# Swapping side chains on a nanobody against a DUF2795 protein

A lysine sits on a helix of our target, a DUF2795 domain-containing protein from Streptomyces, and faces two aspartates and an arginine on the starting nanobody. Nearby lie prolines, an isoleucine, a phenylalanine and several amide side chains.

Target: MYLPVGPVRRADRQDHQDSEETAMASISPIDLQKALKGAEYPASRDDLVTLARDNGADDTLVEKLADAPTDEFDGPNDVQKAVFGNE

Starting nanobody: QVQLQESGGGLVQAGGSLRLSCAASGRTDNIALMGWFRQAPGKEREFVAAVFWDDGRSYNADSVKGRFTISRDNAKNTVSLQMNSLKPEDTAVYYCAAQTLDERRQEFTKYWGQGTQVTVSS

Co-folded model of the target and the binder:
């Protein structure tokens, strides 16, 4: 019998391994600025999407950035407004 | 330098309401965004809500949408979080946060308050 008898303490915490609950979580302005580290402004939306991917941003964040209604940004506050201000 | 001071935390029963406030002081002329994060013991810090300082638009995390309302008072450099229909899972230390923008560098600096405890009992 190869089963562990006792319960393995399952990591149902924030440090997901194979679970992708972060794909459903809200993104934050801090996550966005982390994803855009190294940006130079003014910047195009496409260039910021590429940068965010290169910085390893969550796919949900990248999609919100790619779907922004503006395609050029004068500064990081303008990016935050475009990404989060649609609500 | 910005200093942030939270107030309004406490103990409340499930279904109840609570209003948090955060006052900013110091060099506040370049605040771009203020908001709230929360952290329960053993969990990651979680975004709650933010408001853009120049136009008052706000953004809430999905977990609190419809229950929490963030608002600003520019004259007092204060942000508030009205928390309604509270649940035990809202129990956490709530941190005020601010982003200031250095226009020349196009970079944000982040500031955090010390936190205020919110406990929702069932």
């Amino acid at each position: 019998m190869y089963l562990p008898v006792g319960p393995v303490r399952r990591a149902d915490r924030q440090d997901h391994q194979d679970s992708e609950e972060t794909a459903m979580a809200s993104i934050s302005p801090i996550d966005l600025q982390k994803a855009l580290k190294g940006a130079e402004y003014p910047a195009s939306r496409d260039d910021l999407v590429t940068l965010a991917r290169d910085n390893g941003a969550d796919d949900t964040l990248v999609e919100k950035l790619a779907d922004a209604p503006t395609d050029e940004f004068d500064g990081p506050n303008d990016v935050q407004k475009a990404v989060f201000g649609n609500e | 330098q910005v200093q942030l001071q939270e107030s309004g935390g406490g103990l409340v029963q499930a279904g109840g309401s609570l209003r948090l406030s955060c006052a900013a002081s110091g060099r506040t002329d370049n605040i771009a965004l203020m908001g709230w994060f929360r952290q329960a013991p053993g969990k990651e810090r979680e975004f709650v809500a933010a408001v853009f300082w120049d136009d008052g638009r706000s953004y809430n995390a999905d977990s609190v949408k419809g229950r929490f309302t963030i608002s600003r008072d520019n004259a007092k450099n204060t942000v508030s979080l009205q928390m309604n229909s509270l649940k035990p899972e809202d129990t956490a230390v709530y941190y005020c946060a601010a982003q200031t923008l250095d226009e020349r560098r196009q970079e944000f600096t982040k500031y955090w308050g010390q936190g205020t405890q919110v406990t929702v009992s069932s």

All structures and interface outcomes here are computed, not measured. Numbering is sequential along each chain, not by an antibody scheme. Each candidate is built from the parent, the best design so far, and residues are the nanobody's unless assigned to the target.

## Arg57 to Pro, Ser58 to Thr, Leu101 to Arg, Phe108 to Trp

Q: Arg57 lies near target Lys81, Ser58 grazes target Glu87, Leu101 touches target Pro76, and Phe108 rests against target Gln33, Pro76, Asn77 and Gln80. Do these swaps make a better binder?

A: No, it is predicted to be far poorer, and the parent stays. No reliable pose emerges, so contacts cannot identify the cause.

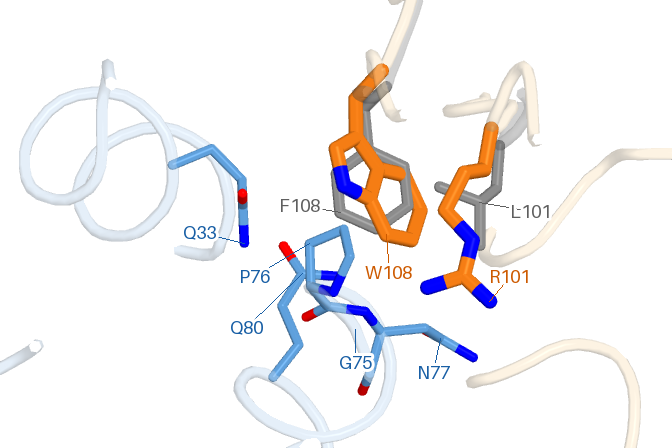
Phe108 to Trp and Leu101 to Arg, overlaid on the parent's pose, with old side chains gray, new ones orange, and target Gln33, Pro76, Asn77 and Gln80 blue. The close-ups each come from a single predicted structure, whose polar contacts are dashed; the text follows the consensus of the predictions, so the two can differ.

## Asp54 to Ser

Q: Asp54, in CDR2, forms a salt bridge with target Lys81. Does a serine candidate outperform the parent?

A: It is predicted to underperform. Serine hydrogen-bonds to the lysine, which probably cannot replace the attraction of opposite charges.

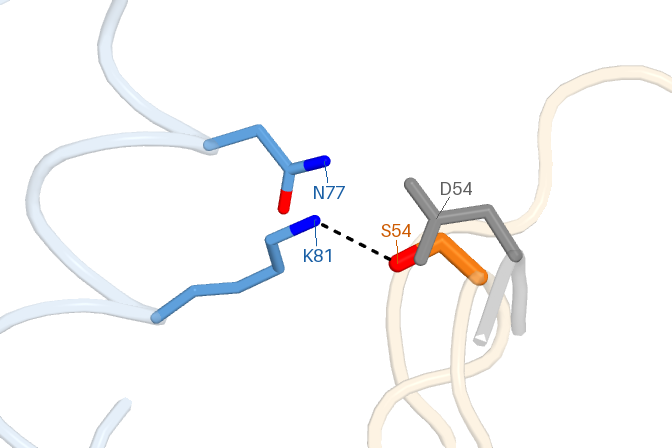
Asp54 to Ser beside target Asn77 and Lys81.

## Ala32 to Val, Asp54 to Tyr, Asp55 to Asn, Arg57 to Lys

Q: Ala32 brushes target Asn77, while both aspartates pair with target Lys81, close to Arg57. Would this candidate outcompete the parent?

A: It is expected to lose heavily, and its pose is uncertain. Removing both negative partners of the lysine is a plausible cause, though no swap is isolated.

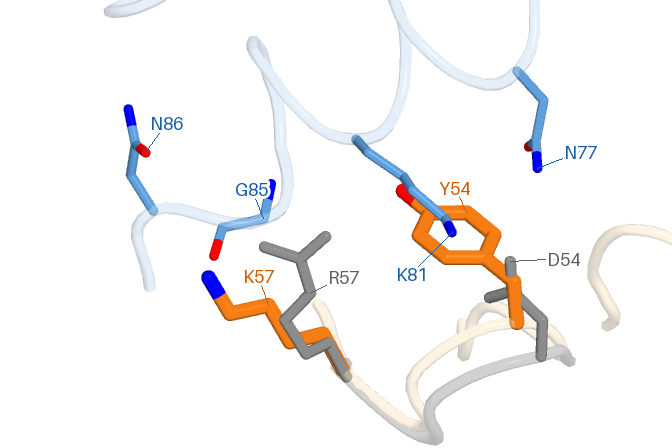
Asp54 to Tyr and Arg57 to Lys, overlaid on the parent's pose near target Lys81 and Gly85.

## Ala32 to Thr

Q: Ala32, in CDR1, only just reaches target Asn77. Is threonine better?

A: No, predicted binding is on par, so alanine stays. Threonine settles against that asparagine and Arg57 hydrogen-bonds to the target's Gly85 backbone, but Lys65 loses its salt bridge to target Glu87. These changes may cancel.

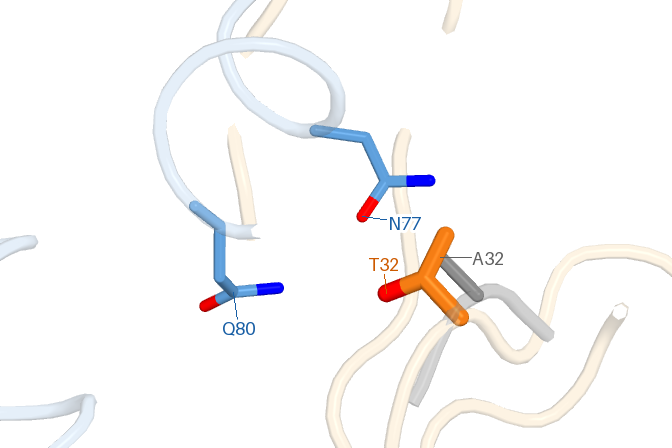
Ala32 to Thr beside target Asn77 and Gln80.

## Lys110 to Trp

Q: Lys110, in CDR3, leans on target Ile30. Can we say that tryptophan outperforms it?

A: We can: predicted binding is far better, and this becomes the parent. Tryptophan covers target Pro29 and Ile30 and hydrogen-bonds to target Gln33, which also gains a bond to the Phe108 backbone. A broad ring with an NH donor seems to suit this nonpolar patch with its polar edge.

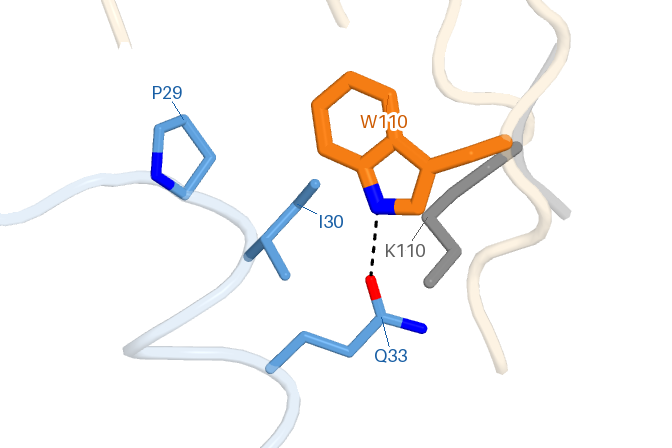
Lys110 to Trp beside target Pro29, Ile30 and Gln33.

## Thr109 to Tyr

Q: Neighboring Thr109 has no lasting target contact. Would a tyrosine candidate outcompete the parent?

A: Plausibly not; they are modelled as evenly matched, and threonine stays. Tyrosine finds no steady partner either, which probably explains the tie.

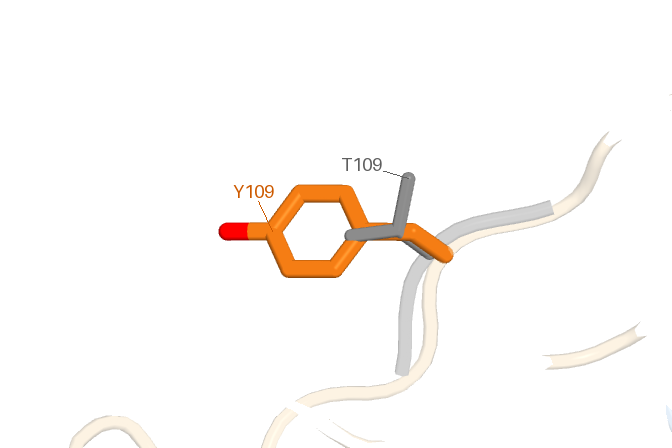
Thr109 to Tyr, with no target residue close enough to draw.

## Phe52 to His

Q: Phe52, in CDR2, lies against target Gln80, Lys81 and Phe84. Does histidine make a better binder?

A: No, they are predicted to be level, and phenylalanine stays. Histidine keeps the glutamine and lysine contacts and hydrogen-bonds to the target's Phe84 backbone, perhaps offsetting the salt bridge that Asp55 loses.

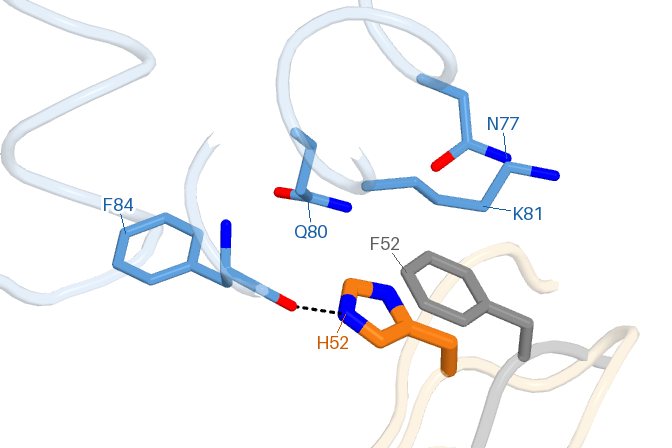
Phe52 to His beside target Gln80, Lys81 and Phe84.

## Ile31 to Thr, Ala32 to Val, Ser58 to Thr, Trp110 to Thr

Q: Ile31 and Ser58 lack steady contacts, Ala32 grazes target Asn77, and Trp110 engages target Pro29, Ile30 and Gln33. Does this combination outperform the parent?

A: It is predicted to fall far short. Val32 meets the asparagine, and Thr110 keeps the isoleucine contact and glutamine bond but loses the proline. The missing ring is the likeliest cause, though the other swaps may contribute.

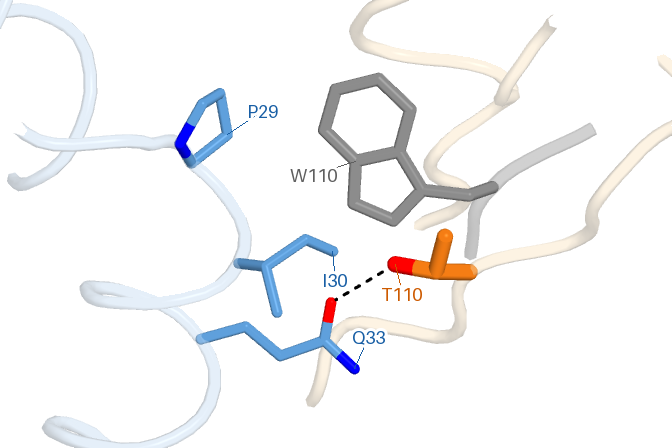
Trp110 to Thr beside target Pro29, Ile30 and Gln33.

## Arg57 to Ser

Q: Arg57, in CDR2, holds a positive charge near target Lys81. Would serine give the nanobody an edge?

A: Plausibly not; the predictions are about even, and the parent stays. Serine removes the like charge and makes no steady contact, suggesting that the repulsion costs little.

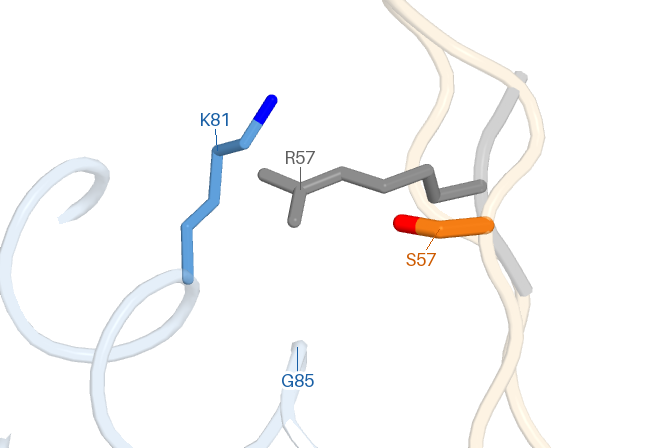
Arg57 to Ser near target Lys81 and Gly85.

## Gln99 to Ser

Q: Gln99, in CDR3, hydrogen-bonds to target Gln80. Is the serine version a better binder?

A: No, it is predicted to be much poorer. Serine bonds to target Gln33 instead, while Phe108 loses its backbone bond to that residue and its contact with target Asn77. Glutamine's reach may keep this loop seated.

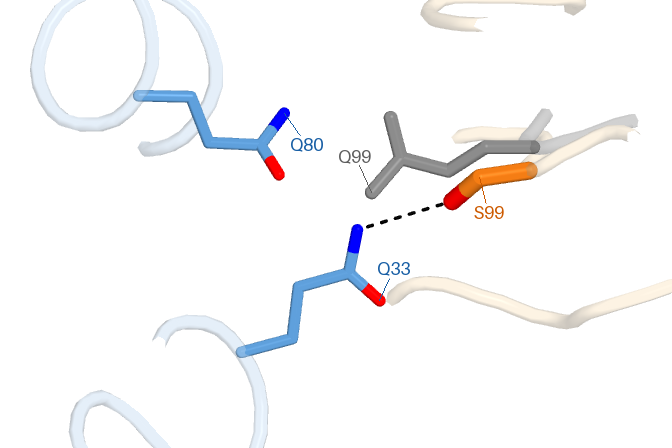
Gln99 to Ser beside target Gln33 and Gln80.

## Asp55 to Asn, Tyr59 to Trp, Gln106 to Val, Phe108 to Tyr

Q: Asp55 pairs with target Lys81, Tyr59 touches target Ile27 and Phe84, and Gln106 and Phe108 share target Pro76. Does this candidate outperform the parent?

A: It underperforms in the prediction. Trp59 meets target Pro29 and Phe84, Val106 adds target Tyr41, and Tyr108 bonds to the target's backbone at Pro76 and Asn77. Losing the Asp55 salt bridge, Tyr59's bond to the target's Ile27 backbone and ring contact with target Gln80 may outweigh those gains.

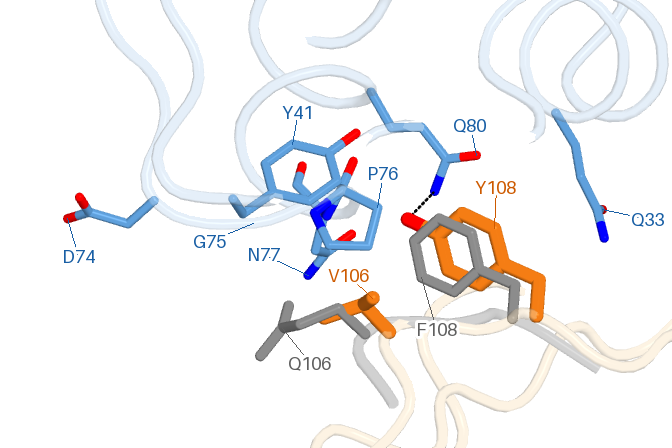
Phe108 to Tyr and Gln106 to Val beside target Tyr41, Pro76 and Asn77.

## Phe108 to Ser

Q: Phe108, in CDR3, nestles among target Gln33, Pro76, Asn77 and Gln80. Would a serine candidate outcompete the parent?

A: It is expected to lose by a wide margin. Serine hydrogen-bonds to target Gln33 but gives up the ring's packing, probably because it is too small to span this surface.

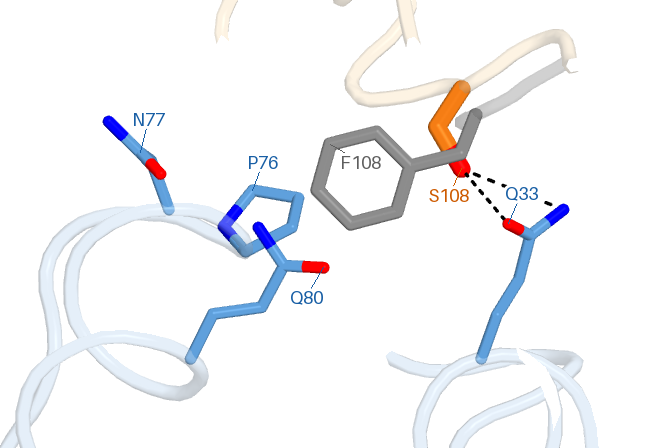
Phe108 to Ser beside target Gln33, Pro76, Asn77 and Gln80.

## Phe52 to Asp, Asp55 to Gln, Phe108 to His, Trp110 to Phe

Q: Phe52 and Asp55 meet target Lys81, while Phe108 and Trp110 share target Gln33. Do these swaps improve binding?

A: No, predicted binding is far poorer. Without a dependable pose, we can only suspect the cost of changing three aromatic contacts and a salt bridge together.

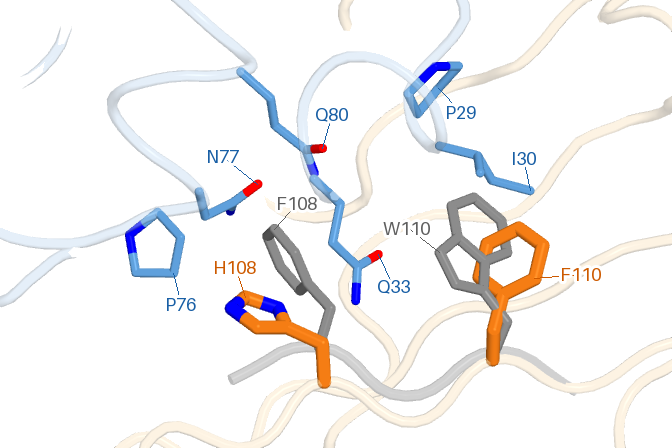
Phe108 to His and Trp110 to Phe, overlaid on the parent's pose near target Pro29, Gln33 and Pro76.

## Ala32 to Thr, Arg57 to Asn, Ser58 to Thr, Tyr59 to Ile

Q: Ala32 skims target Asn77, Arg57 neighbors target Lys81, Ser58 has no steady partner, and Tyr59 touches target Ile27 and Phe84. Does this set outperform the parent?

A: Yes, it is predicted to, and all four swaps carry forward. Thr32 rests on the asparagine, Asn57 and Thr58 make no steady contact, and Ile59 keeps only the phenylalanine. Thr32 alone and removing Arg57's charge alone each tied earlier, so the contacts do not explain the gain.

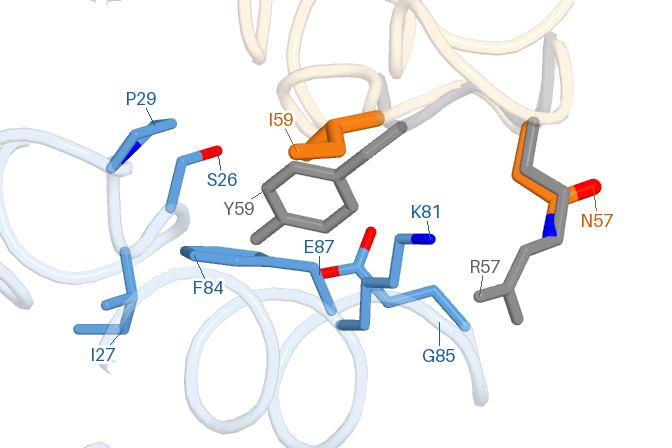
Tyr59 to Ile and Arg57 to Asn near target Ile27, Lys81 and Phe84.

## Phe108 to Lys

Q: Phe108 still lies against target Gln33, Pro76, Asn77 and Gln80. Would a lysine candidate beat the new parent?

A: No, it is expected to lose. Lysine touches target Pro76 and hydrogen-bonds to its backbone and to target Gln80, but a flexible chain probably covers less than the flat ring.

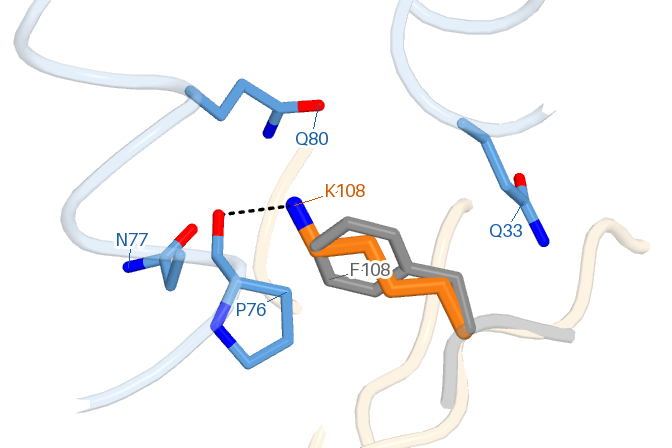
Phe108 to Lys beside target Gln33, Pro76, Asn77 and Gln80.

## Leu33 to Ile, Asp54 to Glu, Ile59 to Leu, Phe108 to Ile

Q: Leu33 touches target Pro29 and, like Phe108, target Gln80. Asp54 pairs with target Lys81, and Ile59 meets target Phe84. Is this version a better binder?

A: No, it is predicted to be far poorer. The salt bridge survives, but the pose shifts, and positions 33, 52 and 108 all lose target Gln80. Altered shapes may unsettle the fit even with charges conserved.

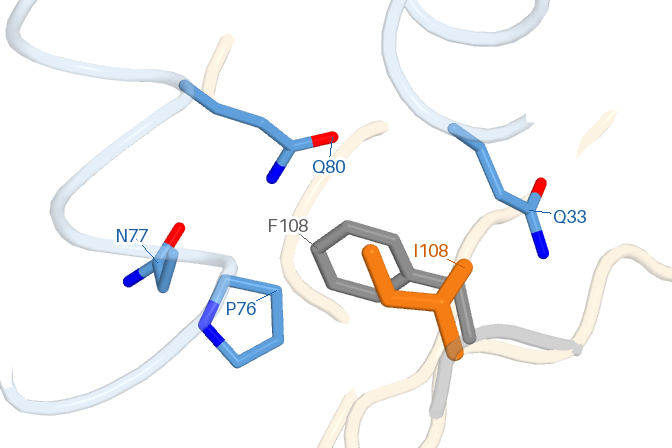
Phe108 to Ile beside target Gln33, Pro76, Asn77 and Gln80.

## Phe52 to Ser, Asp55 to Gln, Gln106 to Asp, Phe108 to Leu

Q: Phe52 and Asp55 engage target Lys81, and Gln106 and Phe108 lie against target Pro76. Does this candidate outperform the parent?

A: It is predicted to underperform. Asp106 keeps its position's contacts, but Ser52 loses touch, Gln55 meets the lysine without a salt bridge, and Leu108 packs against the proline alone. Those losses probably share the blame.

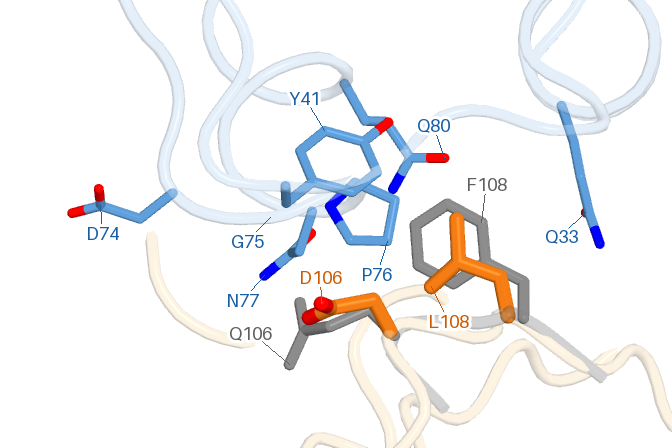
Phe108 to Leu and Gln106 to Asp beside target Tyr41, Pro76 and Gln80.

## What this target wants

The best design carries Ala32 to Thr, Arg57 to Asn, Ser58 to Thr, Tyr59 to Ile and Lys110 to Trp. It has a confidently modelled interface and is predicted to bind far better than the start.

Final nanobody: QVQLQESGGGLVQAGGSLRLSCAASGRTDNITLMGWFRQAPGKEREFVAAVFWDDGNTINADSVKGRFTISRDNAKNTVSLQMNSLKPEDTAVYYCAAQTLDERRQEFTWYWGQGTQVTVSS

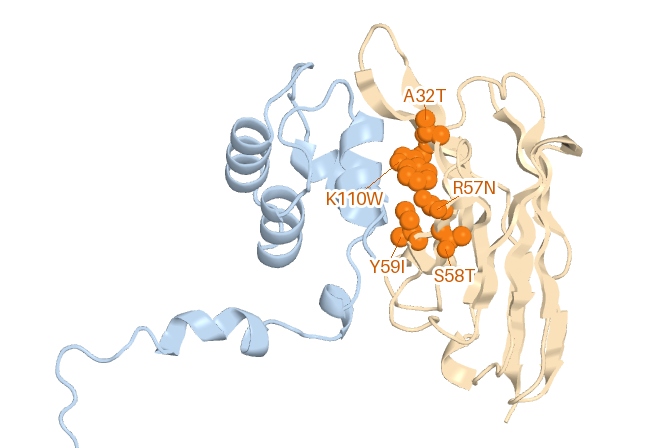
The final complex, with the target pale blue, the nanobody pale orange and changed side chains as orange spheres.

The predictions favor broad rings in CDR3: tryptophan at 110 over target Pro29 and Ile30, bonding to target Gln33, and phenylalanine at 108 against target Pro76 and the surrounding amides. They also favor glutamine at 99 reaching target Gln80, and a negative charge at 54 facing target Lys81. The case for Asp55 is less clear.

Position 52 accepts either phenylalanine or histidine, and positions 32, 57 and 109 show some freedom. The predictions argue against shortening Gln99, neutralizing Asp54, or trading the CDR3 rings for small or flexible side chains, even ones that add hydrogen bonds.